# Side-chain choices in an antibody Fv against YoeB

A phenylalanine in a loop of the target sits where the antibody's two chains meet, touched in the starting design by an aromatic ring from each. The target is the putative mRNA interferase YoeB from Rhodanobacteraceae, and the site spans loops and strands carrying several acidic residues.

Target sequence: MARSVKFTDEAWKDYQDWAEDKKTLKKINSLIKDAQRTPNEGLGNPHELSGDLAGFWSRSINKKDRLVYAFDDLCIDVVSCKFHYGDH

Starting Fv: VH: EVQLVQSGAEVKKPGASVKVSCKASGYTFTDQRIHWVRQAPGQGLEWIGYINPRDGKTTYRRKFQGRVTMTADTSTSTVYMELSSLRSEDTAVYYCARAGPPTLFGMPLGYWGQGTLVTVSS VL: DVQVTQSPSSLSASVGDRVTITCRSSQSVPKPFGYNLFSWYLHKPGKAPQLLIYEASNRLSGVPDRFSGSGSGTDFTLTISSLQPEDFATYYCQQRDGWTYTFGQGTKVEIK

A model of the two together, with the target as the first chain:
């Protein structure tokens, strides 16, 4: 019983920006699938964010880009899957 | 459904301690922090602190540091809040609360226990 | 430390009136990913607090549409467009900073 996945408008634009990078999309999809099952552990060094971003979790896509999401028992809400200036 | 069920009312003398329980059900207990909030008579809501049942880490509002201790028992899905060195101004209704639903961004306190009245009197 | 000042402290109004409650934060409220870390609650004696508005302006499921929230930065507003008998209560705004929650002092709405 896997959680459903929702994207914010910005996260969906990020996802689409990766359309021509099949390797990165495969990584993002594997991170999402893993988070659906075990949102607080597993692939990509998941950790809870702090400060203004407390309540969100991060998994590494590559050196720069992160999958950022929140979760409950029903859903994973993806809020970013690309580095953005000002997201710190 | 998410439920937080608290222990019953307590009457205590000044200088004593009280330990209020909050039993959680309807979700994965170790995935979510439990917060404590109180309301003294004629006063507003006052956040006390939280415990993360996953690792036992706590954060307390400075006013309560040294007097409050929160613990979690994962085998019973229960959080405890102990307040020591009680004073008359600690008379209040104490609530446990959980953020959520967690996918509501901003993490509001959406789930609340029924409250536990603690009365401190001579 | 963040302080949240709520006004008025109390008000009296009649059924059908428009009611406005304001909160002002001592610091700009963070808006990660566009989401305000600011909420409104209703509290009646003998009952647990009840979440009404999250992310400054979003109604929780089941909250009547006469309740609306707005604001960003330091200034936030809760509006009840047509007060009903069941709406008399104390209302609290709340800012989140990390996992620390700061409540306004409350606004008691009395129906006259």
């Amino acid at each position: 019983m896997a959680r459903s996945v929702k994207f914010t408008d910005e996260a969906w634009k990020d996802y689409q920006d990766w359309a021509e990078d099949k390797k990165t999309l495969k990584k993002i999809n594997s991170l999402i699938k893993d988070a659906q099952r075990t949102p607080n552990e597993g692939l990509g060094n998941p950790h809870e964010l702090s400060g203004d971003l407390a309540g969100f979790w991060s998994r590494s896509i590559n050196k720069k880009d992160r999958l950022v999401y929140a979760f409950d028992d029903l859903c994973i809400d993806v809020v970013s899957c690309k580095f953005h200036y000002g997201d710190h | 459904e998410v439920q937080l069920v608290q222990s019953g009312a307590e009457v205590k003398k000044p200088g004593a301690s009280v330990k209020v329980s909050c039993k959680a059900s309807g979700y994965t207990f170790t995935d979510q922090r439990i917060h404590w909030v109180r309301q003294a008579p004629g006063q507003g809501l006052e956040w006390i602190g939280y415990i993360n049942p996953r690792d036992g880490k706590t954060t307390y509002r400075r006013k309560f540091q040294g007097r409050v201790t929160m613990t979690a028992d994962t085998s019973t899905s229960t959080v405890y809040m102990e307040l020591s060195s009680l004073r008359s101004e600690d008379t209040a209704v104490y609530y446990c609360a959980r953020a959520g639903p967690p996918t509501l961004f901003g993490m509001p306190l959406g789930y609340w226990g029924q409250g536990t009245l603690v009365t401190v009197s001579s | 430390d963040v302080q949240v000042t709520q006004s008025p402290s109390s008000l009296s109004a009649s059924v059908g009136d428009r009611v406005t409650i304001t909160c002002r934060s001592s610091q700009s409220v963070p808006k990660p990913f566009g989401y305000n870390l600011f909420s409104w609650y209703l509290h009646k004696p003998g009952k647990a607090p009840q979440l009404l508005i999250y992310e400054a302006s979003n109604r929780l499921s089941g909250v009547p549409d006469r309740f609306s929230g707005s604001g960003s930065g330091t200034d936030f507003t809760l509006t009840i467009s047509s007060l009903q008998p069941e709406d008399f209560a104390t209302y609290y705004c709340q800012q989140r900073d990390g996992w620390t929650y700061t409540f306004g002092q409350g606004t008691k709405v009395e129906i006259k």

All structures here are predicted, and every outcome comes from comparing modelled interfaces rather than from measurement. Binder residues are labelled VH or VL, and all others belong to the target. Numbering is sequential along each chain. Each round modifies the template, meaning the best design so far.

## Round 1: VH position 103

Changing VH threonine 103 to arginine is predicted to impair binding, so the starting design remains the template. This CDR-H3 threonine only grazes the target's strand residues Cys75 and Asp77. Arginine might seem a natural partner for the aspartate, but the variant cannot be placed reliably on the target, leaving the cause unclear.

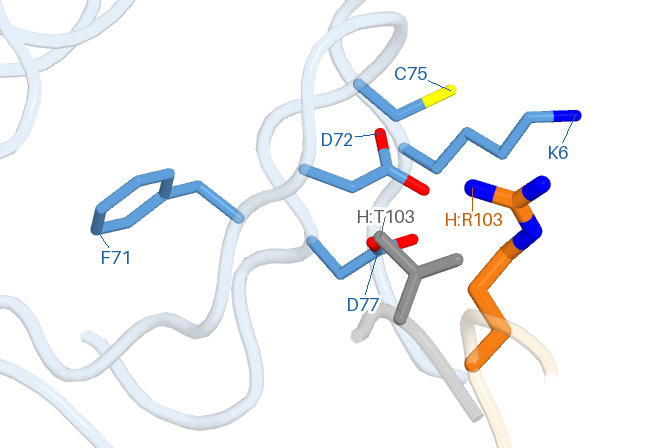
VH threonine 103 to arginine, with the old side chain in gray, the new in orange, and target residues including Cys75 and Asp77 in blue. The close-ups each come from a single predicted structure, whose polar contacts are dashed; the discussion ignores those that don't recur across predictions.

## Round 2: VL position 99

The substitution of VL tryptophan 99 to tyrosine is computed to be favorable and enters the template. In CDR-L3, tryptophan rests on target Ala54 and Gly55, whereas tyrosine lies along Ser50, Gly51 and Ala54 and hydrogen-bonds to the Gly51 backbone. VL Arg96 also gains a bond to that backbone, VL Leu37 reaches Asp52, and VH Met107 reaches Ala54. Glycine leaves its backbone accessible, which probably suits the smaller, hydroxyl-bearing ring.

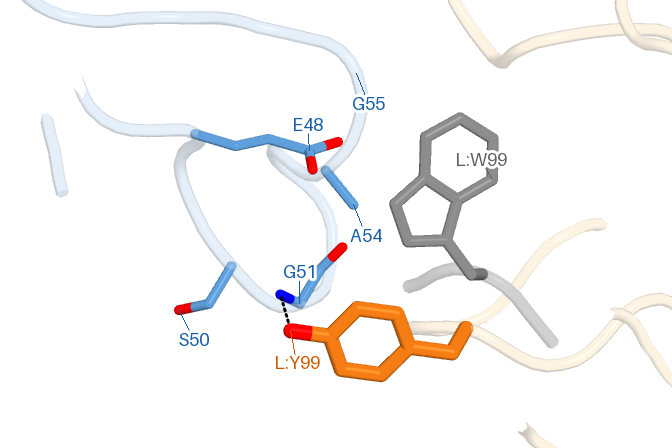
VL tryptophan 99 to tyrosine, beside target Ser50, Gly51, Ala54 and Gly55.

## Round 3: VL positions 32 and 98

Together, VL proline 32 to lysine and VL glycine 98 to glutamate come out far behind in the prediction, and neither is kept. The lysine retains proline's contact with target Leu53 and adds a salt bridge to Asp52, while VL position 98 still bonds to Asp52 through its backbone. Despite some new VH contacts, VL Pro30 and VL Leu37 leave Asp52, and VH Met107 leaves Ala54. Proline and glycine may help shape their loops, but neither substitution can be blamed alone.

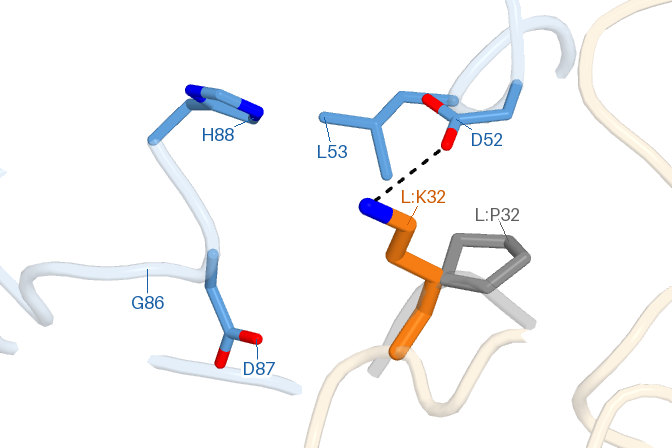
VL proline 32 to lysine, with target Asp52, Leu53 and Asp87.

## Round 4: VH position 105

Taking VH phenylalanine 105 to lysine is expected to enhance affinity, and this variant becomes the template. The CDR-H3 ring sits against target Phe56 and Val79. Lysine keeps the Phe56 contact and forms a salt bridge with Asp77. It appears to suit a mixed surface, offering methylene groups to the aromatic ring and a charged tip to the acid.

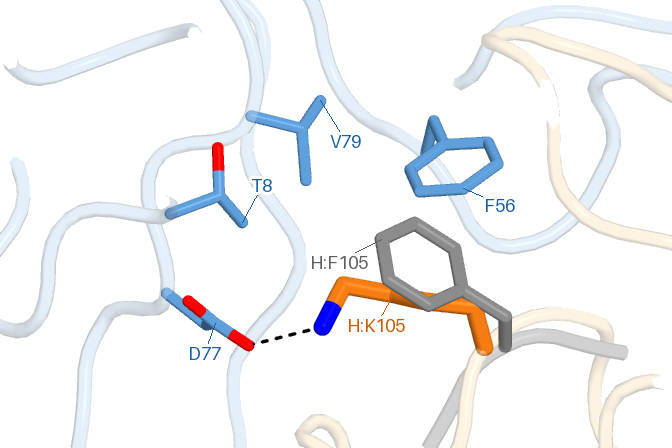
VH phenylalanine 105 to lysine, among target Thr8, Phe56, Asp77 and Val79.

## Round 5: VH position 105

VH lysine 105 to asparagine underperforms in silico, so lysine stays. The salt bridge to target Asp77 and the packing against Phe56 give way to glancing contact with Thr8, Asp77 and Val79. Asparagine probably lacks both the reach and the charge, and new contacts from VH Thr103 to Lys6 and VL Phe33 to Ser80 do not compensate.

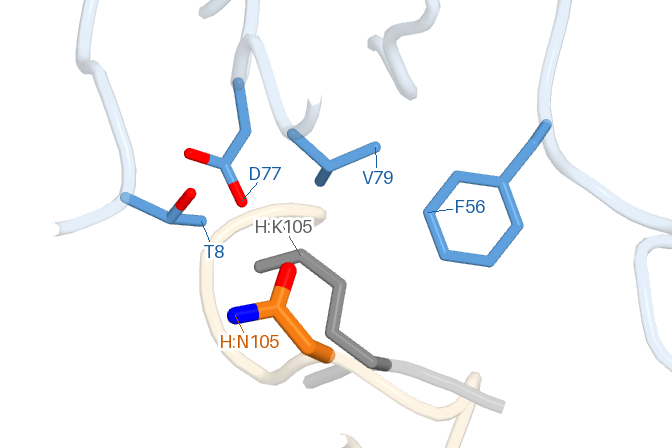
VH lysine 105 to asparagine, with target Thr8, Phe56, Asp77 and Val79.

## Round 6: VH position 103

With VH threonine 103 to tyrosine, predicted binding is essentially unchanged, and the template keeps threonine. Packing against target Asp77 is exchanged for a hydrogen bond from the binder's backbone to Asp72. The larger ring seems to find no surface of its own.

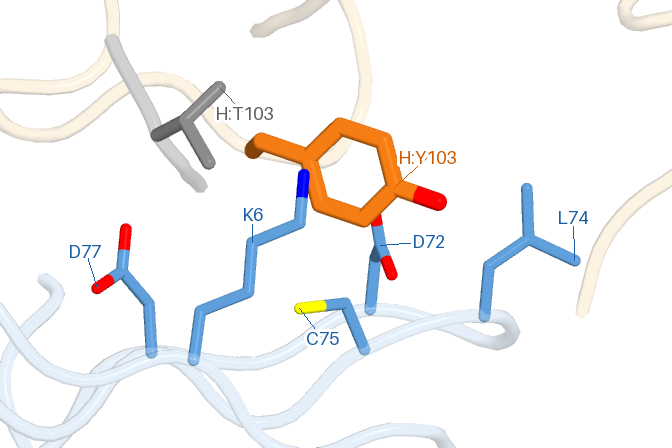
VH threonine 103 to tyrosine, near target Asp72, Cys75 and Asp77.

## Round 7: VL positions 96 and 99

Combining VL arginine 96 to leucine with VL tyrosine 99 to serine is predicted to impair binding severely, and both are dropped. In the template, the arginine hydrogen-bonds to the backbone of target Gly51, Asp52 and Ala54, and the tyrosine covers the same loop. Leucine's side chain cannot form such bonds, and serine offers little packing surface. Either loss could matter, but the variant yields no trustworthy complex to inspect.

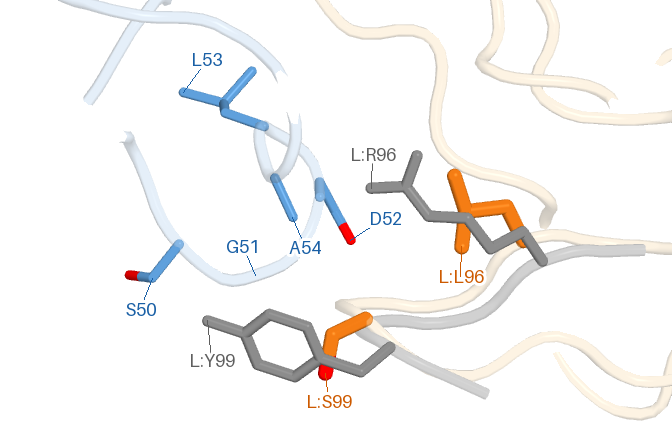
VL arginine 96 to leucine and VL tyrosine 99 to serine, along the target loop from Ser50 to Ala54.

## Round 8: VL position 30

VL proline 30 to arginine comes out level in the prediction and is not adopted. Both residues lean on target Asp52 from CDR-L1, and arginine adds a salt bridge. The cost of desolvating and ordering a flexible side chain may cancel that attraction.

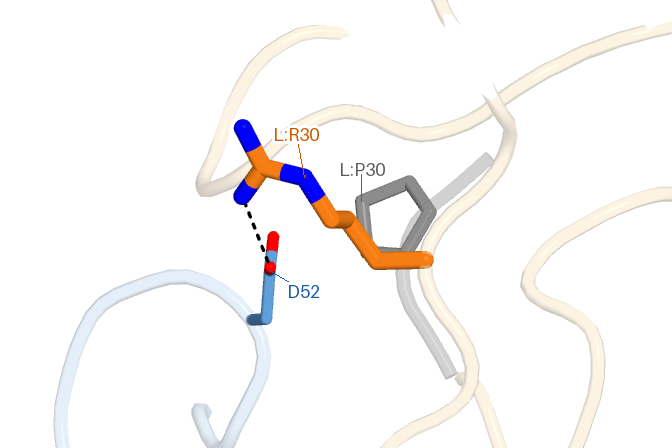
VL proline 30 to arginine, beside target Asp52.

## Round 9: VH position 105

Changing VH lysine 105 to leucine is expected to reduce affinity, and the template stands. Leucine contacts target Phe56 and Val79, much as phenylalanine does, but gives up the Asp77 salt bridge. Nearby, VH Met107 shifts from Ala54 to Phe56, and VL Phe33 loses Phe56. Since phenylalanine, asparagine and leucine all trail lysine, positive charge is the likeliest advantage here.

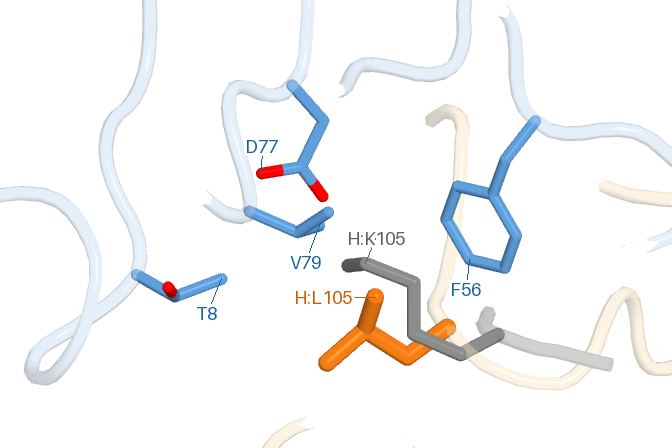
VH lysine 105 to leucine, with target Phe56, Asp77 and Val79.

## Round 10: VH position 102

The substitution of VH proline 102 to tyrosine is computed to be neutral, so proline remains. Its light touch on target Asp72 becomes a hydrogen bond from the CDR-H3 backbone, and VH Asp31 gains a salt bridge to Arg3. The contacts do not explain why these additions bring no benefit.

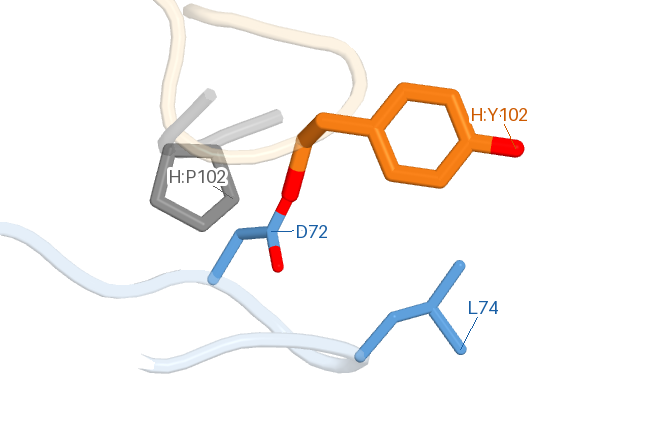
VH proline 102 to tyrosine near target Asp72 and Leu74, with the old binder laid onto the new pose.

## Round 11: VL position 37

VL leucine 37 to aspartate underperforms by a wide margin in silico and is discarded. Leucine rests against target Asp52, so the substitution would put one carboxylate beside another. Repulsion is a plausible cause, although the modelled complex is too uncertain to confirm it.

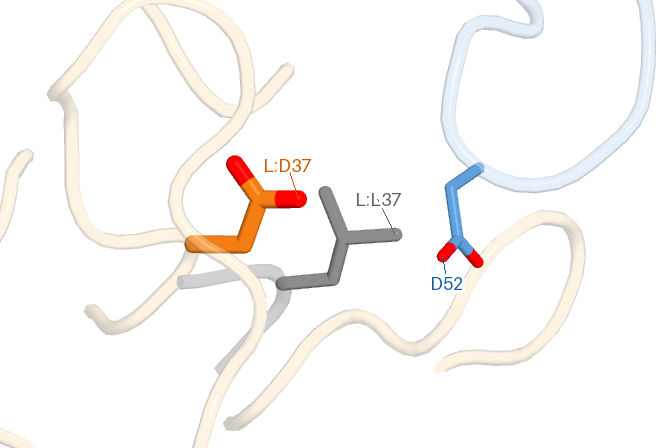
VL leucine 37 to aspartate, with target Asp52.

## Round 12: VH position 54 and VL position 33

Pairing VH arginine 54 to tyrosine with VL phenylalanine 33 to asparagine is computed to be strongly unfavorable, and neither is carried forward. The Fv settles in a different pose. VL Phe33 covers the target's hydrophobic patch of Leu53, Phe56, Val68 and Val79, whereas asparagine meets Gly55 and hydrogen-bonds to Glu48. In CDR-H2, the arginine skims Asn40 and Trp57, and tyrosine finds no consistent partner. Uncovering the patch may be costly, but the two effects are not separated.

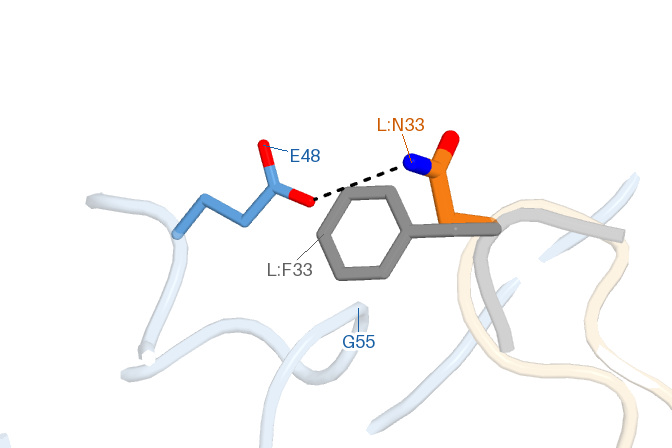
VL phenylalanine 33 to asparagine near target Glu48 and Gly55, with the old binder laid onto the new pose.

## Round 13: VH position 31

Taking VH aspartate 31 to tyrosine is predicted to improve binding, and the template takes it up. The CDR-H1 aspartate hydrogen-bonds to target Asn40 and touches Phe71, but lies close to the like-charged Asp73. Tyrosine bonds to Arg3 and spreads over Phe71, Asp72 and Asp73, while VH Arg54 gains a salt bridge to Glu48. Relief of repulsion and broader packing probably both contribute.

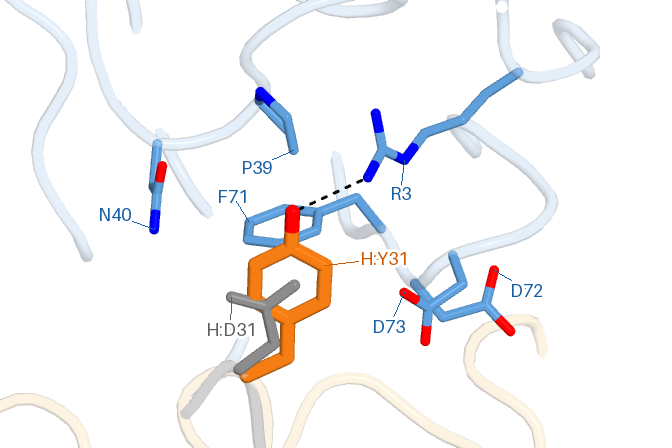
VH aspartate 31 to tyrosine, among target Arg3, Asn40, Phe71 and Asp73.

## Round 14: VH position 107 and VL position 32

VH methionine 107 to arginine, made together with VL proline 32 to alanine, comes out ahead in the prediction, and both join the template. Arginine keeps methionine's contact with target Gly55 but not Ala54, and forms no salt bridge. Alanine only brushes Asp52, Leu53 and Phe56, where proline packs against Leu53.

Elsewhere, VH Pro102 gains Cys75 and VL Phe33 gains Leu49, while VH Tyr31 loses Asp72 and VL Arg96 loses its bond to Ala54. Added positive charge near an acidic site or resettled loops could explain the result, and neither substitution can claim it alone.

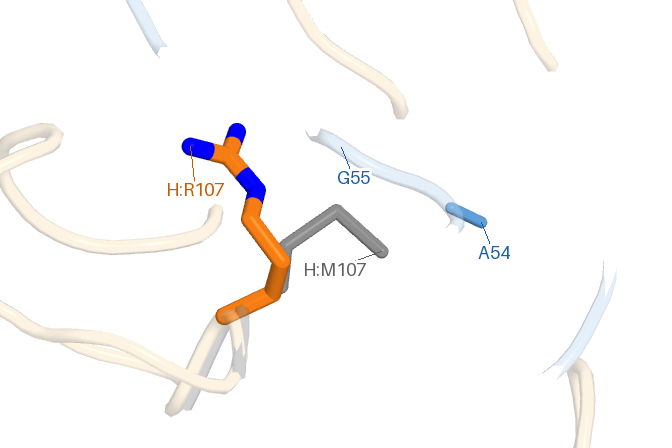
VH methionine 107 to arginine, beside target Ala54 and Gly55.

## Round 15: VH position 103

Expected affinity stays about the same with VH threonine 103 to histidine, so threonine is retained. Contact with target Asp77 becomes marginal, and VH Pro102 loses Cys75. As with tyrosine, the result suggests that this position's packing on Asp77 contributes little.

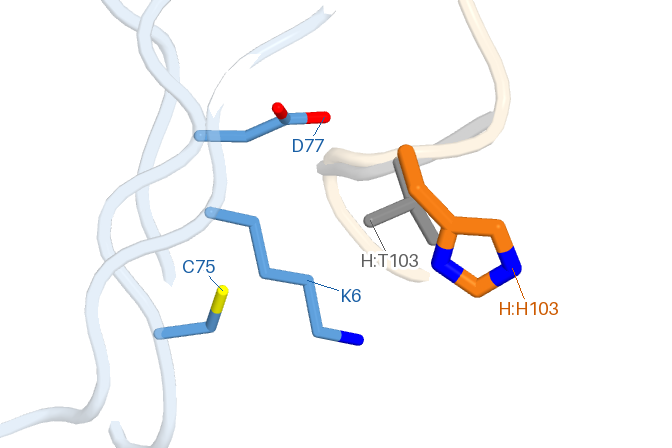
VH threonine 103 to histidine, near target Lys6, Cys75 and Asp77.

## Round 16: VL position 37

The substitution of VL leucine 37 to histidine is computed to be unfavorable and is set aside. Histidine still touches target Asp52, but VL Arg96 trades its bond to the Asp52 backbone for one to Ala54. VL Phe33 also loses Leu49, and VH Thr103 loses Asp77. With aspartate behind as well, a nonpolar side chain seems to fit better here.

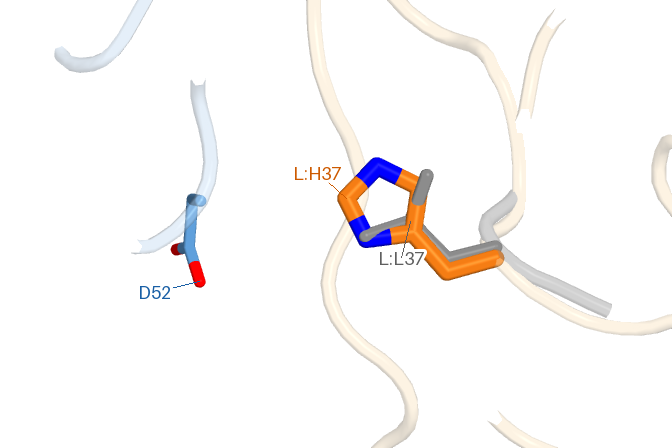
VL leucine 37 to histidine, beside target Asp52.

## Round 17: VH position 31

Changing VH tyrosine 31 to arginine is expected to reduce affinity sharply, so tyrosine stays. Arginine touches target Pro39 and Phe71 but loses Asp73, and the hydrogen bond to Arg3 gives way to a close approach of positive charges. VH Pro102 also loses Cys75. Lying between Arg3 and Asp73, this position apparently meets repulsion with either charge.

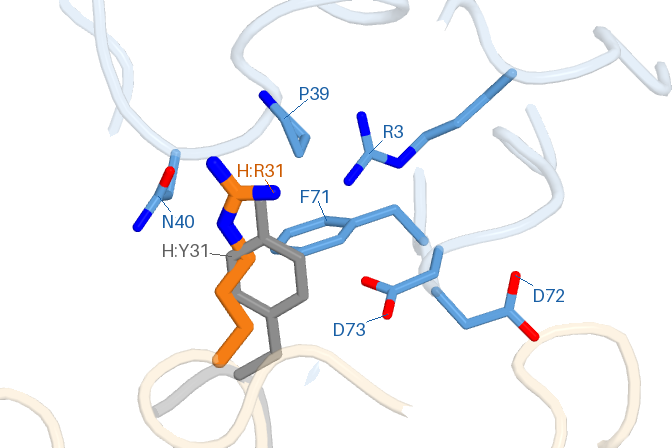
VH tyrosine 31 to arginine, among target Arg3, Pro39, Phe71 and Asp73.

## The best design

The template from round 14 ranks highest, far ahead of the start in the prediction and with a confidently modelled interface. It carries VH Tyr31, VH Lys105, VH Arg107, VL Ala32 and VL Tyr99.

Final Fv: VH: EVQLVQSGAEVKKPGASVKVSCKASGYTFTYQRIHWVRQAPGQGLEWIGYINPRDGKTTYRRKFQGRVTMTADTSTSTVYMELSSLRSEDTAVYYCARAGPPTLKGRPLGYWGQGTLVTVSS VL: DVQVTQSPSSLSASVGDRVTITCRSSQSVPKAFGYNLFSWYLHKPGKAPQLLIYEASNRLSGVPDRFSGSGSGTDFTLTISSLQPEDFATYYCQQRDGYTYTFGQGTKVEIK

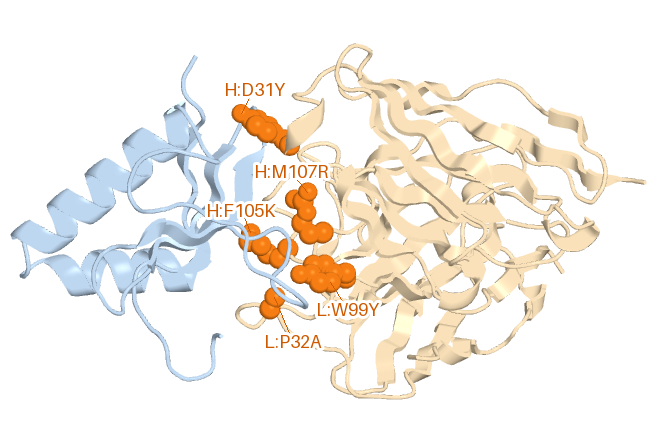
The whole final complex, with the target in pale blue, the binder in pale orange, and side chains that differ from the start as orange spheres.

## What this target wants from a binder

The predictions favor a long, positive side chain at VH 105, where lysine spans target Phe56 and Val79 and pairs with Asp77. They favor tyrosine at VH 31, neutral between Arg3 and Asp73, and at VL 99, where it joins VL Arg96 in bonding to the backbone of the Gly51 loop. In the best model, VL Phe33 covers the hydrophobic patch around Phe56, VL Leu37 rests on Asp52, and VH Arg33 and VH Arg54 pair with Glu48. VH Arg107 and VL Ala32 are supported only as a pair.

The predictions argue against either charge at VH 31, uncharged residues at VH 105, polar residues at VL 37, and arginine at VH 103, although that position tolerates tyrosine and histidine. VL Phe33, VL Arg96 and VL Gly98 are safest kept, with the caveat that each is replaced only alongside another substitution. Extra salt bridges to Asp52 bring no computed gain in these variants, and on that loop the models favor close packing and hydrogen bonds to the backbone.